# Antibody recognition of a DUF3572 domain-containing protein

The target, a DUF3572 domain-containing protein from unclassified Rhodobacterales, or possibly one domain of it: MVFDLASAEILAIKAIDWIAADNELFEIFLGSSGADLNDVKAGAKDNMFLGSVLDFILMDDDWVKAFCESKSFEFNEPFLARQFLPGGDLPNWT

The starting binder, an antibody Fv: VH: QVQLQQSGAELVRPGTSVKISCKASGYTFNALEIGWVKQRPGHGLEWIGDIFSLLDITNYNEKFKGKATLTADTSSSTAYMQLSSLTSEDSAVYFCATDYKGNDYWGQGTTLTVSS VL: DIQMTQSSSSFSVSLGDRTTITCKASEDIGSGYAWFQQKPGNAPRLLISGLSGLQTGVPSRFSGSGSGKDYTLSITSLQTEDVATYYCQQRRSDPWTFGGGTKLEIK

A model of the two together, with the target as the first chain:
Amino acid sequence: MVFDLASAEILAIKAIDWIAADNELFEIFLGSSGADLNDVKAGAKDNMFLGSVLDFILMDDDWVKAFCESKSFEFNEPFLARQFLPGGDLPNWT
Amino acid sequence: QVQLQQSGAELVRPGTSVKISCKASGYTFNALEIGWVKQRPGHGLEWIGDIFSLLDITNYNEKFKGKATLTADTSSSTAYMQLSSLTSEDSAVYFCATDYKGNDYWGQGTTLTVSS
Amino acid sequence: DIQMTQSSSSFSVSLGDRTTITCKASEDIGSGYAWFQQKPGNAPRLLISGLSGLQTGVPSRFSGSGSGKDYTLSITSLQTEDVATYYCQQRRSDPWTFGGGTKLEIK
């Protein structure tokens, strides 16, 4: 698949769905981001927020694997999608 | 256990509308991507579209735009499909389905018969 | 739209035999394929996905393979409970599309 911004947006939306379907993971996500449910709903239309969703999943290789298997993505696709979303090229100094 | 329970069989007249429900149960439900599939004898399976229940975002097969409307009520863990301007071509079994933690779950199917 | 073609609408097969069901895509779908089993009166059941492989609870006598445009479902040592209709599906591109189905019967 040729990856572009639209594909990255779809993948990130499916990532929100995957996180939210697991109560324990969703609580971790909300706690770490400071977001509430309304913020998540609004953020689904905000490419900066979509990027941060992928940053969350990309912290843990087991999460990446489980997400990809559940939502039918190749294991490299979350990394590709992150690059098309705002902030994808920023260095992580911490 | 995740279970999808669909509303019962419908016998309706042409030109009317019908709303089929799909209720998810068996766990604490935050969000699910609910897909809808049409099956007619001799015509196999057709994907209609899906809805991300939490986000209220829909994705339709172009063939079914204007025919099907997908909605969800997160508070009741229920997805809905409304079919409008019914004709005999809409007579079919309709399934809802989801993929949860790597497993697929399907409703039992709702038979729709459009007859005068 | 990507068309999925199952050229055989039905097979008659002996118990214990190896059987293959074929599916041809109108364009390259890579690993974006799936196979479903459906018995009369029941919903379809996902057996195999190109990305996640054999699904939980599906017997190991089922396997899927293929690349480019040509895909197969193999059943080794056919059992009576394998009598069903089998559908291929592509998940490469929206709209997701199914093959027309292949009904497997016992001789």
């Amino acid at each position: 698949m040729v990856f572009d911004l639209a594909s990255a947006e779809i993948l990130a939306i499916k990532a929100i769905d995957w996180i939210a379907a697991d109560n324990e993971l969703f609580e971790i996500f909300l706690g770490s981001s400071g977001a509430d449910l309304n913020d998540v709903k609004a953020g689904a239309k905000d490419n900066m927020f979509l990027g941060s969703v992928l940053d969350f999943i990309l912290m843990d290789d087991d999460w990446v694997k489980a997400f990809c298997e559940s939502k039918s993505f190749e294991f490299n696709e979350p990394f590709l999608a992150r690059q098309f979303l705002p902030g994808g090229d920023l260095p992580n100094w911490t | 256990q995740v279970q999808l329970q669909q509303s019962g069989a419908e016998l309706v007249r042409p030109g009317t509308s019908v709303k089929i429900s799909c209720k998810a149960s068996g766990y604490t439900f935050n969000a699910l991507e609910i897909g809808w599939v049409k099956q007619r004898p001799g015509h196999g399976l057709e994907w209609i579209g899906d809805i991300f229940s939490l986000l209220d975002i829909t994705n339709y097969n172009e063939k079914f735009k204007g025919k099907a409307t997908l909605t969800a009520d997160t508070s009741s863990s229920t997805a809905y499909m409304q079919l409008s301007s019914l004709t005999s071509e809409d007579s079919a079994v309709y399934f809802c389905a989801t993929d949860y933690k790597g497993n697929d779950y399907w409703g039992q199917g709702t038979t729709l018969t459009v007859s005068s | 739209d990507i068309q999925m073609t199952q050229s055989s609408s039905s097979f008659s097969v002996s118990l214990g035999d190896r059987t293959t069901i074929t599916c041809k895509a109108s364009e390259d779908i890579g690993s974006g394929y799936a196979w479903f089993q459906q018995k009369p009166g029941n919903a379809p059941r996902l057996l195999i996905s190109g990305l996640s492989g054999l699904q939980t609870g599906v017997p190991s006598r089922f396997s899927g393979s293929g690349s480019g445009k040509d895909y197969t479902l193999s059943i080794t040592s056919l059992q009576t409970e394998d009598v069903a209709t089998y559908y291929c599906q592509q998940r490469r591109s929206d709209p997701w599309t199914f093959g027309g189905g292949t009904k497997l019967e016992i001789k």

Numbering is sequential along each chain and follows no antibody scheme. Binder residues are marked VH or VL, and all others are the target's. Both the structures and the effects on binding are computed, not measured, and may be mistaken.

The site is largely helical. VH faces the stretch from Ile13 to Phe26, where nonpolar side chains mix with charged Lys14 and Asp17, and a second stretch from Leu37 to Ala44. VL faces the region from Cys68 to Glu77, including the loop formed by Ser72, Phe73, Glu74 and Phe75. Each candidate is made from, and compared with, the best design so far, called the template.

1. The candidate changes VH alanine 31 to glycine in CDR-H1, where the alanine rests against Ala20. On this replacement, predicted binding improves greatly. The glycine only grazes Asp17, Ala20 and Ala21, while VL Arg92 gains a main-chain hydrogen bond with Met1. Losing the methyl group may let the loop settle more comfortably against the helix. This candidate becomes the template.

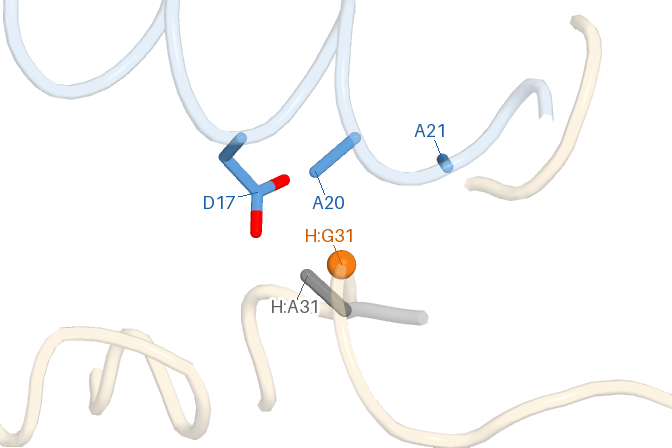
VH alanine 31 to glycine, with the old side chain in gray, the new residue in orange, and the target's Asp17, Ala20 and Ala21 in blue. Dashes in these pictures mark polar contacts in a single prediction; some don't hold up in repeat predictions, and the text doesn't count them.

2. Two replacements fall in CDR-L1: VL serine 31 to asparagine and VL glycine 32 to leucine. The serine has a backbone hydrogen bond with Glu74, which the glycine just reaches. With both changes, the binder is predicted to hold the target more firmly. The asparagine keeps that bond and adds further hydrogen bonding and packing with Glu74, and the leucine lies across Ser72, Phae73 and Glu74. Fuller coverage of this loop may help, but contacts also shift elsewhere, and neither replacement can be credited alone. Both are carried forward.

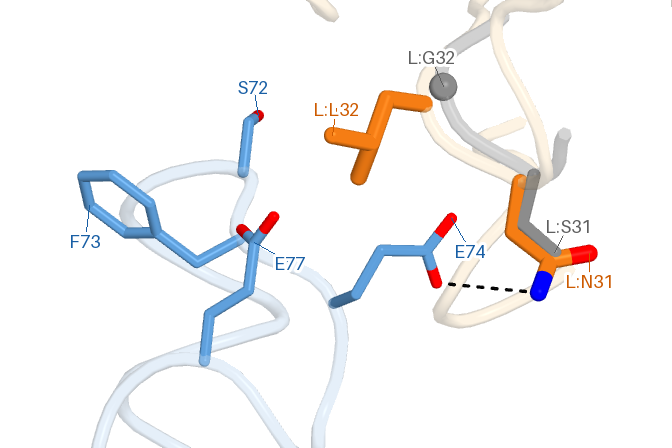
VL serine 31 to asparagine and VL glycine 32 to leucine, with Ser72, Phe73, Glu74 and Glu77.

3. The replacement is VH threonine 28 to tyrosine, at a CDR-H1 position that brushes Asn23. The variant's modelled engagement with the target remains steady. The tyrosine makes a backbone hydrogen bond with Asn23, but its ring appears to find no surface to cover. The template is unchanged.

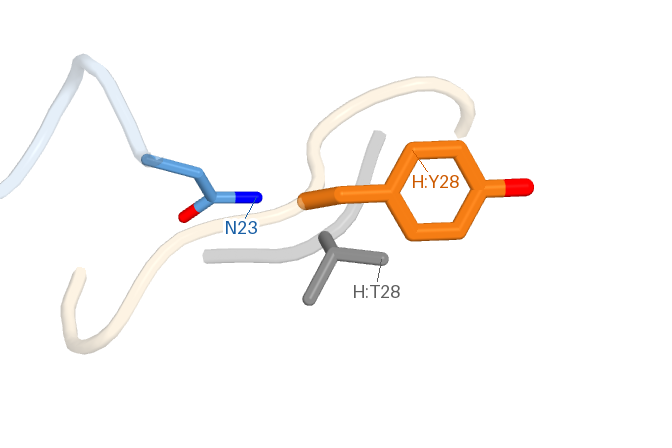
VH threonine 28 to tyrosine, beside Asn23.

4. In CDR-H3, VH aspartate 99 to glutamate lengthens a side chain that hydrogen-bonds to Ser70. The change is computed to be neutral for binding. Glutamate keeps the bond and also leans on Ser70, which suggests that a carboxylate serves at either length. The aspartate stays.

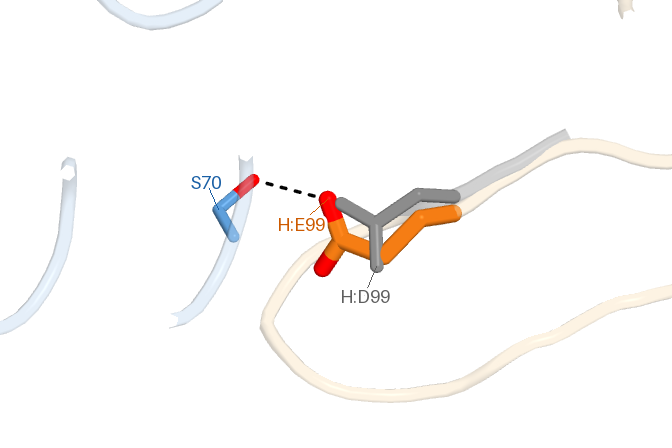
VH aspartate 99 to glutamate, beside Ser70.

5. The candidate changes VH phenylalanine 52 to isoleucine in CDR-H2. In the template, the ring packs only against Ile13. Here predicted binding improves. Isoleucine reaches Ile13, Lys14 and Asp17, as the phenylalanine does in the starting design, and backbone hydrogen bonds appear between VH Thr28 and Asn23 and between VH Gly31 and Ala20. The smaller, branched side chain may fit the helix in a way that also seats CDR-H1 better. This candidate becomes the template.

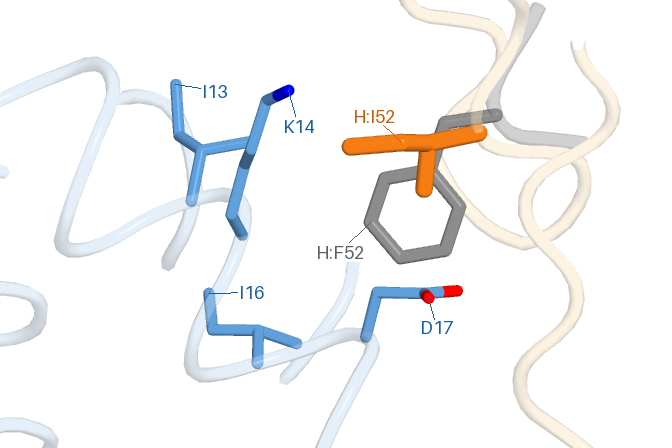
VH phenylalanine 52 to isoleucine, with Ile13, Lys14, Ile16 and Asp17.

6. In CDR-L3, VL arginine 91 to proline replaces a residue lying against Ser72. With proline, the binder is expected to hold the target about as firmly. The position still touches Ser72, although VL Trp96 no longer does. The arginine's charge seems to contribute little, and the template stands.

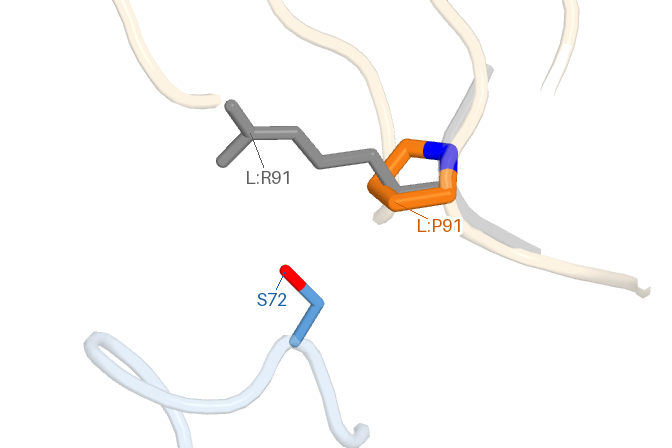
VL arginine 91 to proline, beside Ser72.

7. The replacement is VH asparagine 30 to threonine. The asparagine touches Ala20 and Phe26 and shares a main-chain hydrogen bond with Ala20. Predicted engagement stays level. Threonine preserves the packing without the bond, so this particular bond appears dispensable. The template keeps its asparagine.

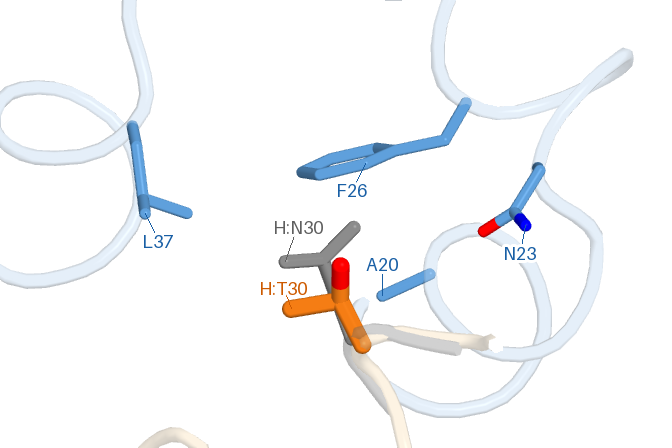
VH asparagine 30 to threonine, with Ala20, Asn23, Phe26 and Leu37.

8. In CDR-H3, VH lysine 101 to histidine alters a residue in glancing contact with Asp22. The change makes little difference to computed binding. Histidine settles against Asp22, and VH Tyr100 gains contact with Ala21. The lysine has no salt bridge to lose, and the added packing is perhaps too peripheral to matter. The replacement is not kept.

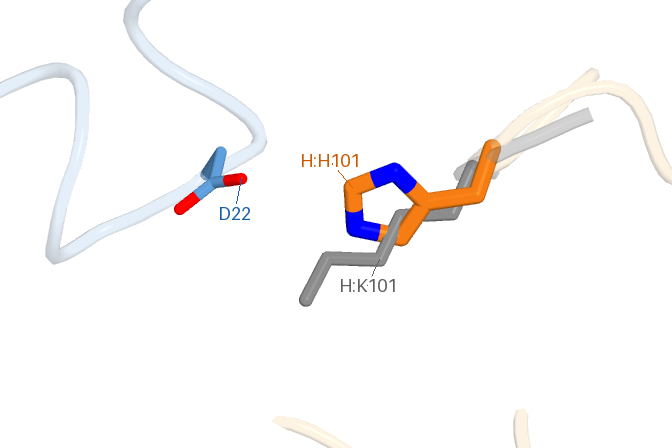
VH lysine 101 to histidine, beside Asp22.

9. The candidate combines VH glycine 31 to tyrosine with VL leucine 32 to tryptophan. The glycine's main chain bonds to that of Ala20, and the leucine covers Ser72 through Glu74. For this pair, predicted binding suffers badly. Tryptophan covers the same residues as leucine. Tyrosine touches Ala20 without the hydrogen bond, VH Thr28 loses its bond to Asn23, and VH Asn30 leaves Ala20 and Phe26. This suggests that bulk at VH 31 displaces CDR-H1, though a cost from the tryptophan cannot be excluded. Neither is retained.

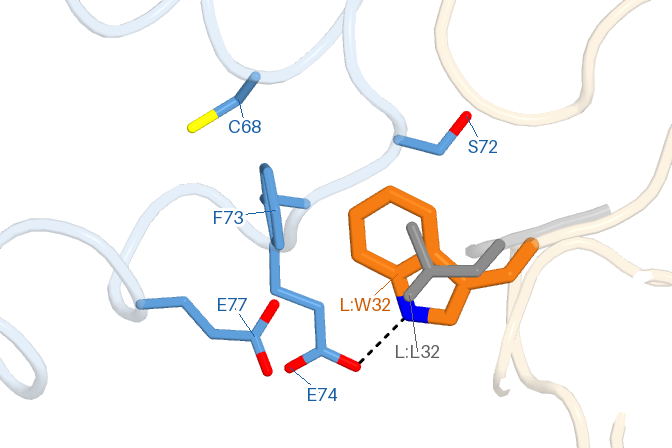
VL leucine 32 to tryptophan, with Cys68, Ser72, Phe73, Glu74 and Glu77.

10. VL asparagine 31 to serine and VL leucine 32 to glycine restore the original CDR-L1. The outgoing asparagine hydrogen-bonds to Glu74, and the leucine spans Ser72 through Glu74. With both reversions, the modelled binder holds the target about as firmly. The two positions retain only a backbone bond and a faint touch at Glu74. The contacts do not explain why a pair that helps in candidate 2 is now dispensable; its value may depend on the rest of the interface, which now includes VH Ile52. The template keeps asparagine and leucine.

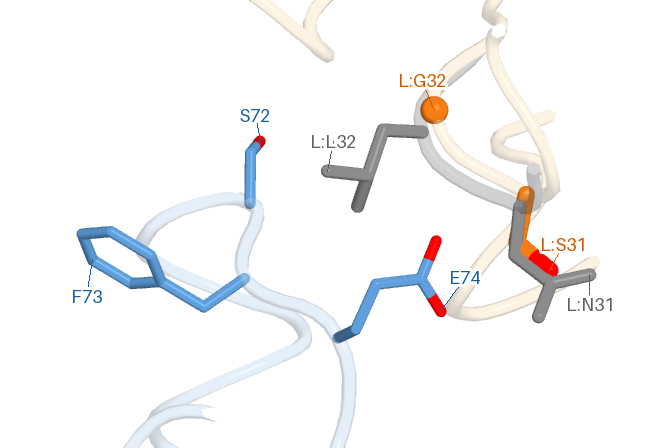
VL asparagine 31 to serine and VL leucine 32 to glycine, with Ser72, Phe73 and Glu74.

11. The replacements are VH glycine 31 to alanine and VH leucine 32 to tyrosine, at neighbors that make backbone hydrogen bonds with Ala20 and Asp17, respectively. The variant's predicted engagement fades. Both bonds disappear, leaving alanine against Ala20 and Ala21 and tyrosine against Ala21, and VH Ile52 loses Lys14. The result is consistent with a preference for glycine at VH 31, although the tyrosine may share the cost. The template stands.

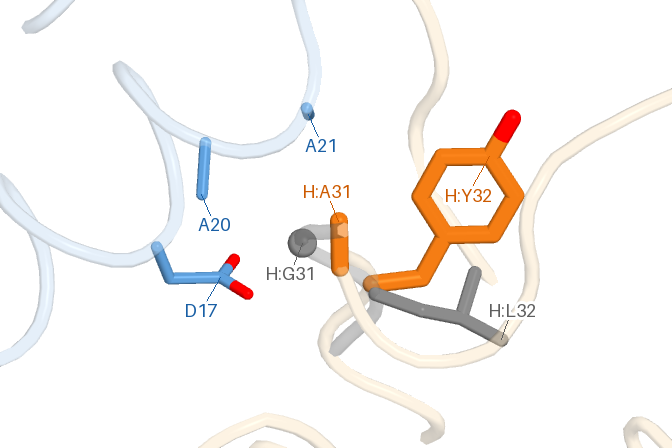
VH glycine 31 to alanine and VH leucine 32 to tyrosine, with Asp17, Ala20 and Ala21.

12. VH threonine 28 to leucine replaces a residue that now has a backbone hydrogen bond with Asn23. The change is predicted to be neutral for binding. Leucine makes no lasting contact with the target. Since threonine, tyrosine and leucine fare alike, this edge position probably contributes little. Threonine stays.

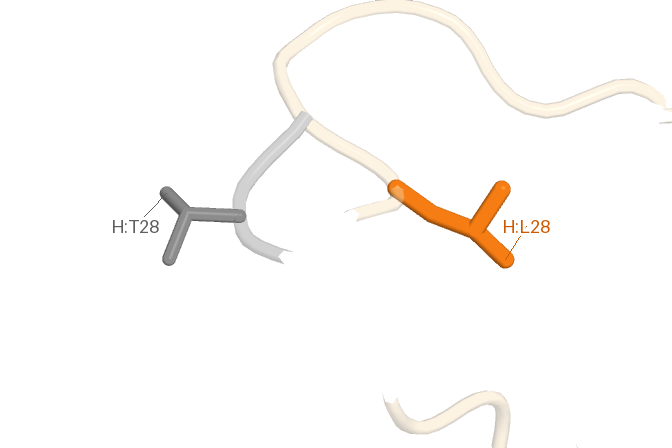
VH threonine 28 to leucine, with the old binder laid onto the new pose and no target residue near enough to draw.

13. The candidate changes VH phenylalanine 29 to serine, removing a ring that rests on Ala21. As modelled, binding is essentially unaffected. Serine still touches Ala21 and hydrogen-bonds to its backbone. VH Tyr100 also meets Ala21, while VH Asn30 loses its packing against Ala20. These small gains and losses may cancel, and the template is unchanged.

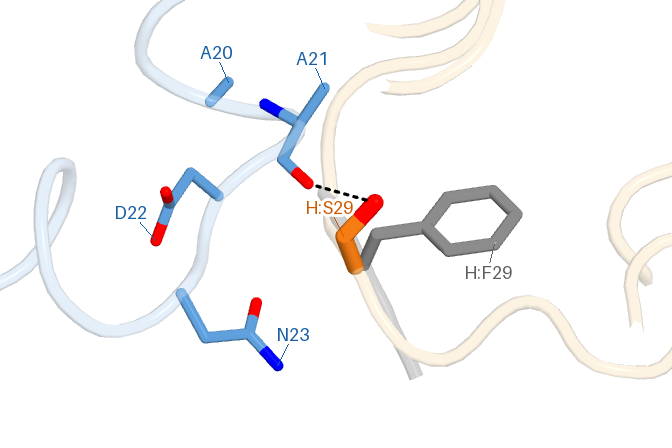
VH phenylalanine 29 to serine, with Ala20, Ala21, Asp22 and Asn23.

14. VH phenylalanine 29 to glutamine accompanies VL leucine 32 to alanine. The phenylalanine contacts Ala21, and the leucine Ser72 through Glu74. With these replacements, the binder is expected to hold the target less firmly. Glutamine only skims Asn23, alanine scarcely reaches Glu74, and VH Thr28, VH Gly31 and VH Leu32 lose their backbone bonds to the target. Because candidate 10 tolerates glycine at VL 32, disturbance of CDR-H1 is the likelier cause, though neither replacement is tested alone. Both are discarded.

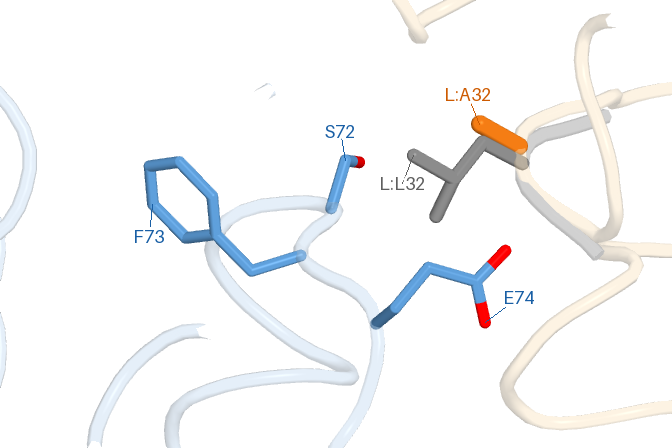
VL leucine 32 to alanine, with Ser72, Phe73 and Glu74.

15. The candidate pairs VH glutamate 33 to valine with VH leucine 54 to valine. The glutamate forms salt bridges with Lys14 and Lys71, close to the like charge of Asp17, and the leucine lies against Leu37 and Lys41. Computed engagement fades sharply. VH Val33 touches Asp17 but cannot pair with the lysines, VH Val54 keeps only Leu37, and the backbone bonds of VH Gly31 and VH Leu32 are lost. A new salt bridge from VL Asp94 to Lys14 does not make up the difference. Lost charge pairing is a plausible cause, but cannot be separated from the reduced packing. The template stands.

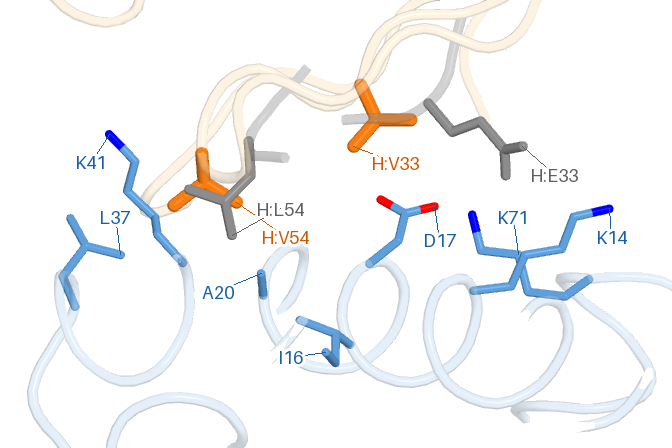
VH glutamate 33 to valine and VH leucine 54 to valine, with Lys14, Asp17, Leu37, Lys41 and Lys71.

16. In CDR-H2, VH leucine 55 to arginine replaces a side chain lying among Ile16, Lys41 and Ala44. The change severely hurts predicted binding. The variant cannot be placed reliably on the target, so its contacts are unknown. A long, positive side chain is probably ill suited to a largely nonpolar patch bordered by a lysine. Leucine stays.

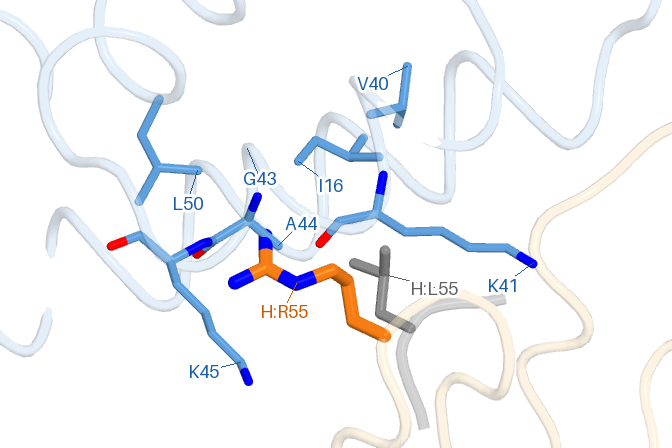
VH leucine 55 to arginine, with the variant laid onto the template's pose near Ile16, Val40, Lys41, Ala44 and Lys45.

17. The replacements are VH leucine 32 to methionine and VL leucine 32 to isoleucine. The VH leucine has a backbone hydrogen bond with Asp17, and the VL leucine covers Ser72 through Glu74. With both, the binder is predicted to hold the target about as firmly. Each new residue keeps its predecessor's contacts, while VL Leu51 gains Phe73 and VL Trp96 loses Ser72. Nonpolar side chains of similar size appear interchangeable here. The template is unchanged.

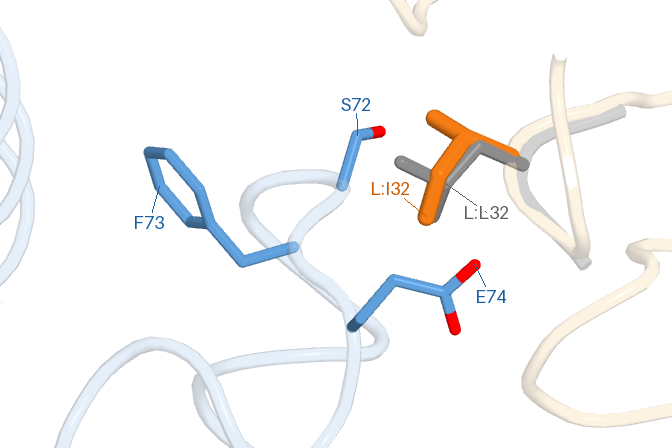
VL leucine 32 to isoleucine, with Ser72, Phe73 and Glu74.

The best design is candidate 5, which carries VH Gly31, VH Ile52, VL Asn31 and VL Leu32. Its interface is modelled with confidence, and it is predicted to bind far better than the starting design.

Its sequence: VH: QVQLQQSGAELVRPGTSVKISCKASGYTFNGLEIGWVKQRPGHGLEWIGDIISLLDITNYNEKFKGKATLTADTSSSTAYMQLSSLTSEDSAVYFCATDYKGNDYWGQGTTLTVSS VL: DIQMTQSSSSFSVSLGDRTTITCKASEDIGNLYAWFQQKPGNAPRLLISGLSGLQTGVPSRFSGSGSGKDYTLSITSLQTEDVATYYCQQRRSDPWTFGGGTKLEIK

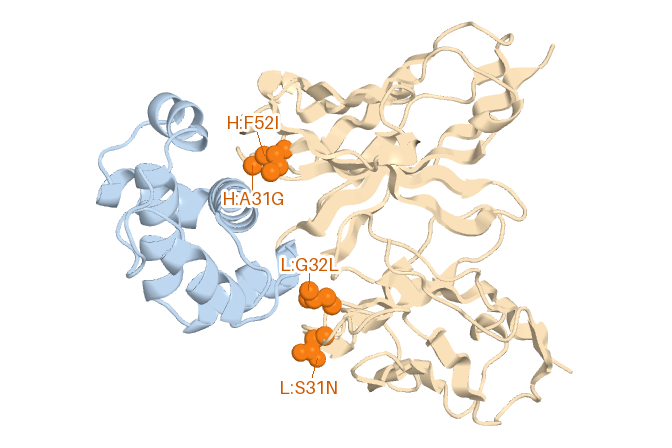
The whole final complex, with the target pale blue, the binder pale orange, and side chains that differ from the start as orange spheres.

Against this target, the predictions favor a CDR-H1 whose backbone lies close to Asp17 and Ala20, with glycine at VH 31, and a CDR-H2 with aliphatic side chains. Isoleucine is preferred to phenylalanine at VH 52, against Ile13, Lys14 and Asp17, and leucine suits VH 55, against Ile16, Lys41 and Ala44. They also favor keeping VH Glu33 between Lys14 and Lys71 and VH Leu54 against Leu37 and Lys41, although these two are tested only together.

Asparagine at VL 31 and a medium-sized nonpolar residue at VL 32 cover Ser72 through Glu74, with a predicted benefit that depends on context. VH 28, VH 30, VH 99, VH 101 and VL 91 tolerate the replacements tried without gain. The predictions argue against arginine at VH 55, added bulk at VH 31, valines at both VH 33 and VH 54, and combinations that break the hydrogen bonds of VH Gly31 and VH Leu32 to the helix.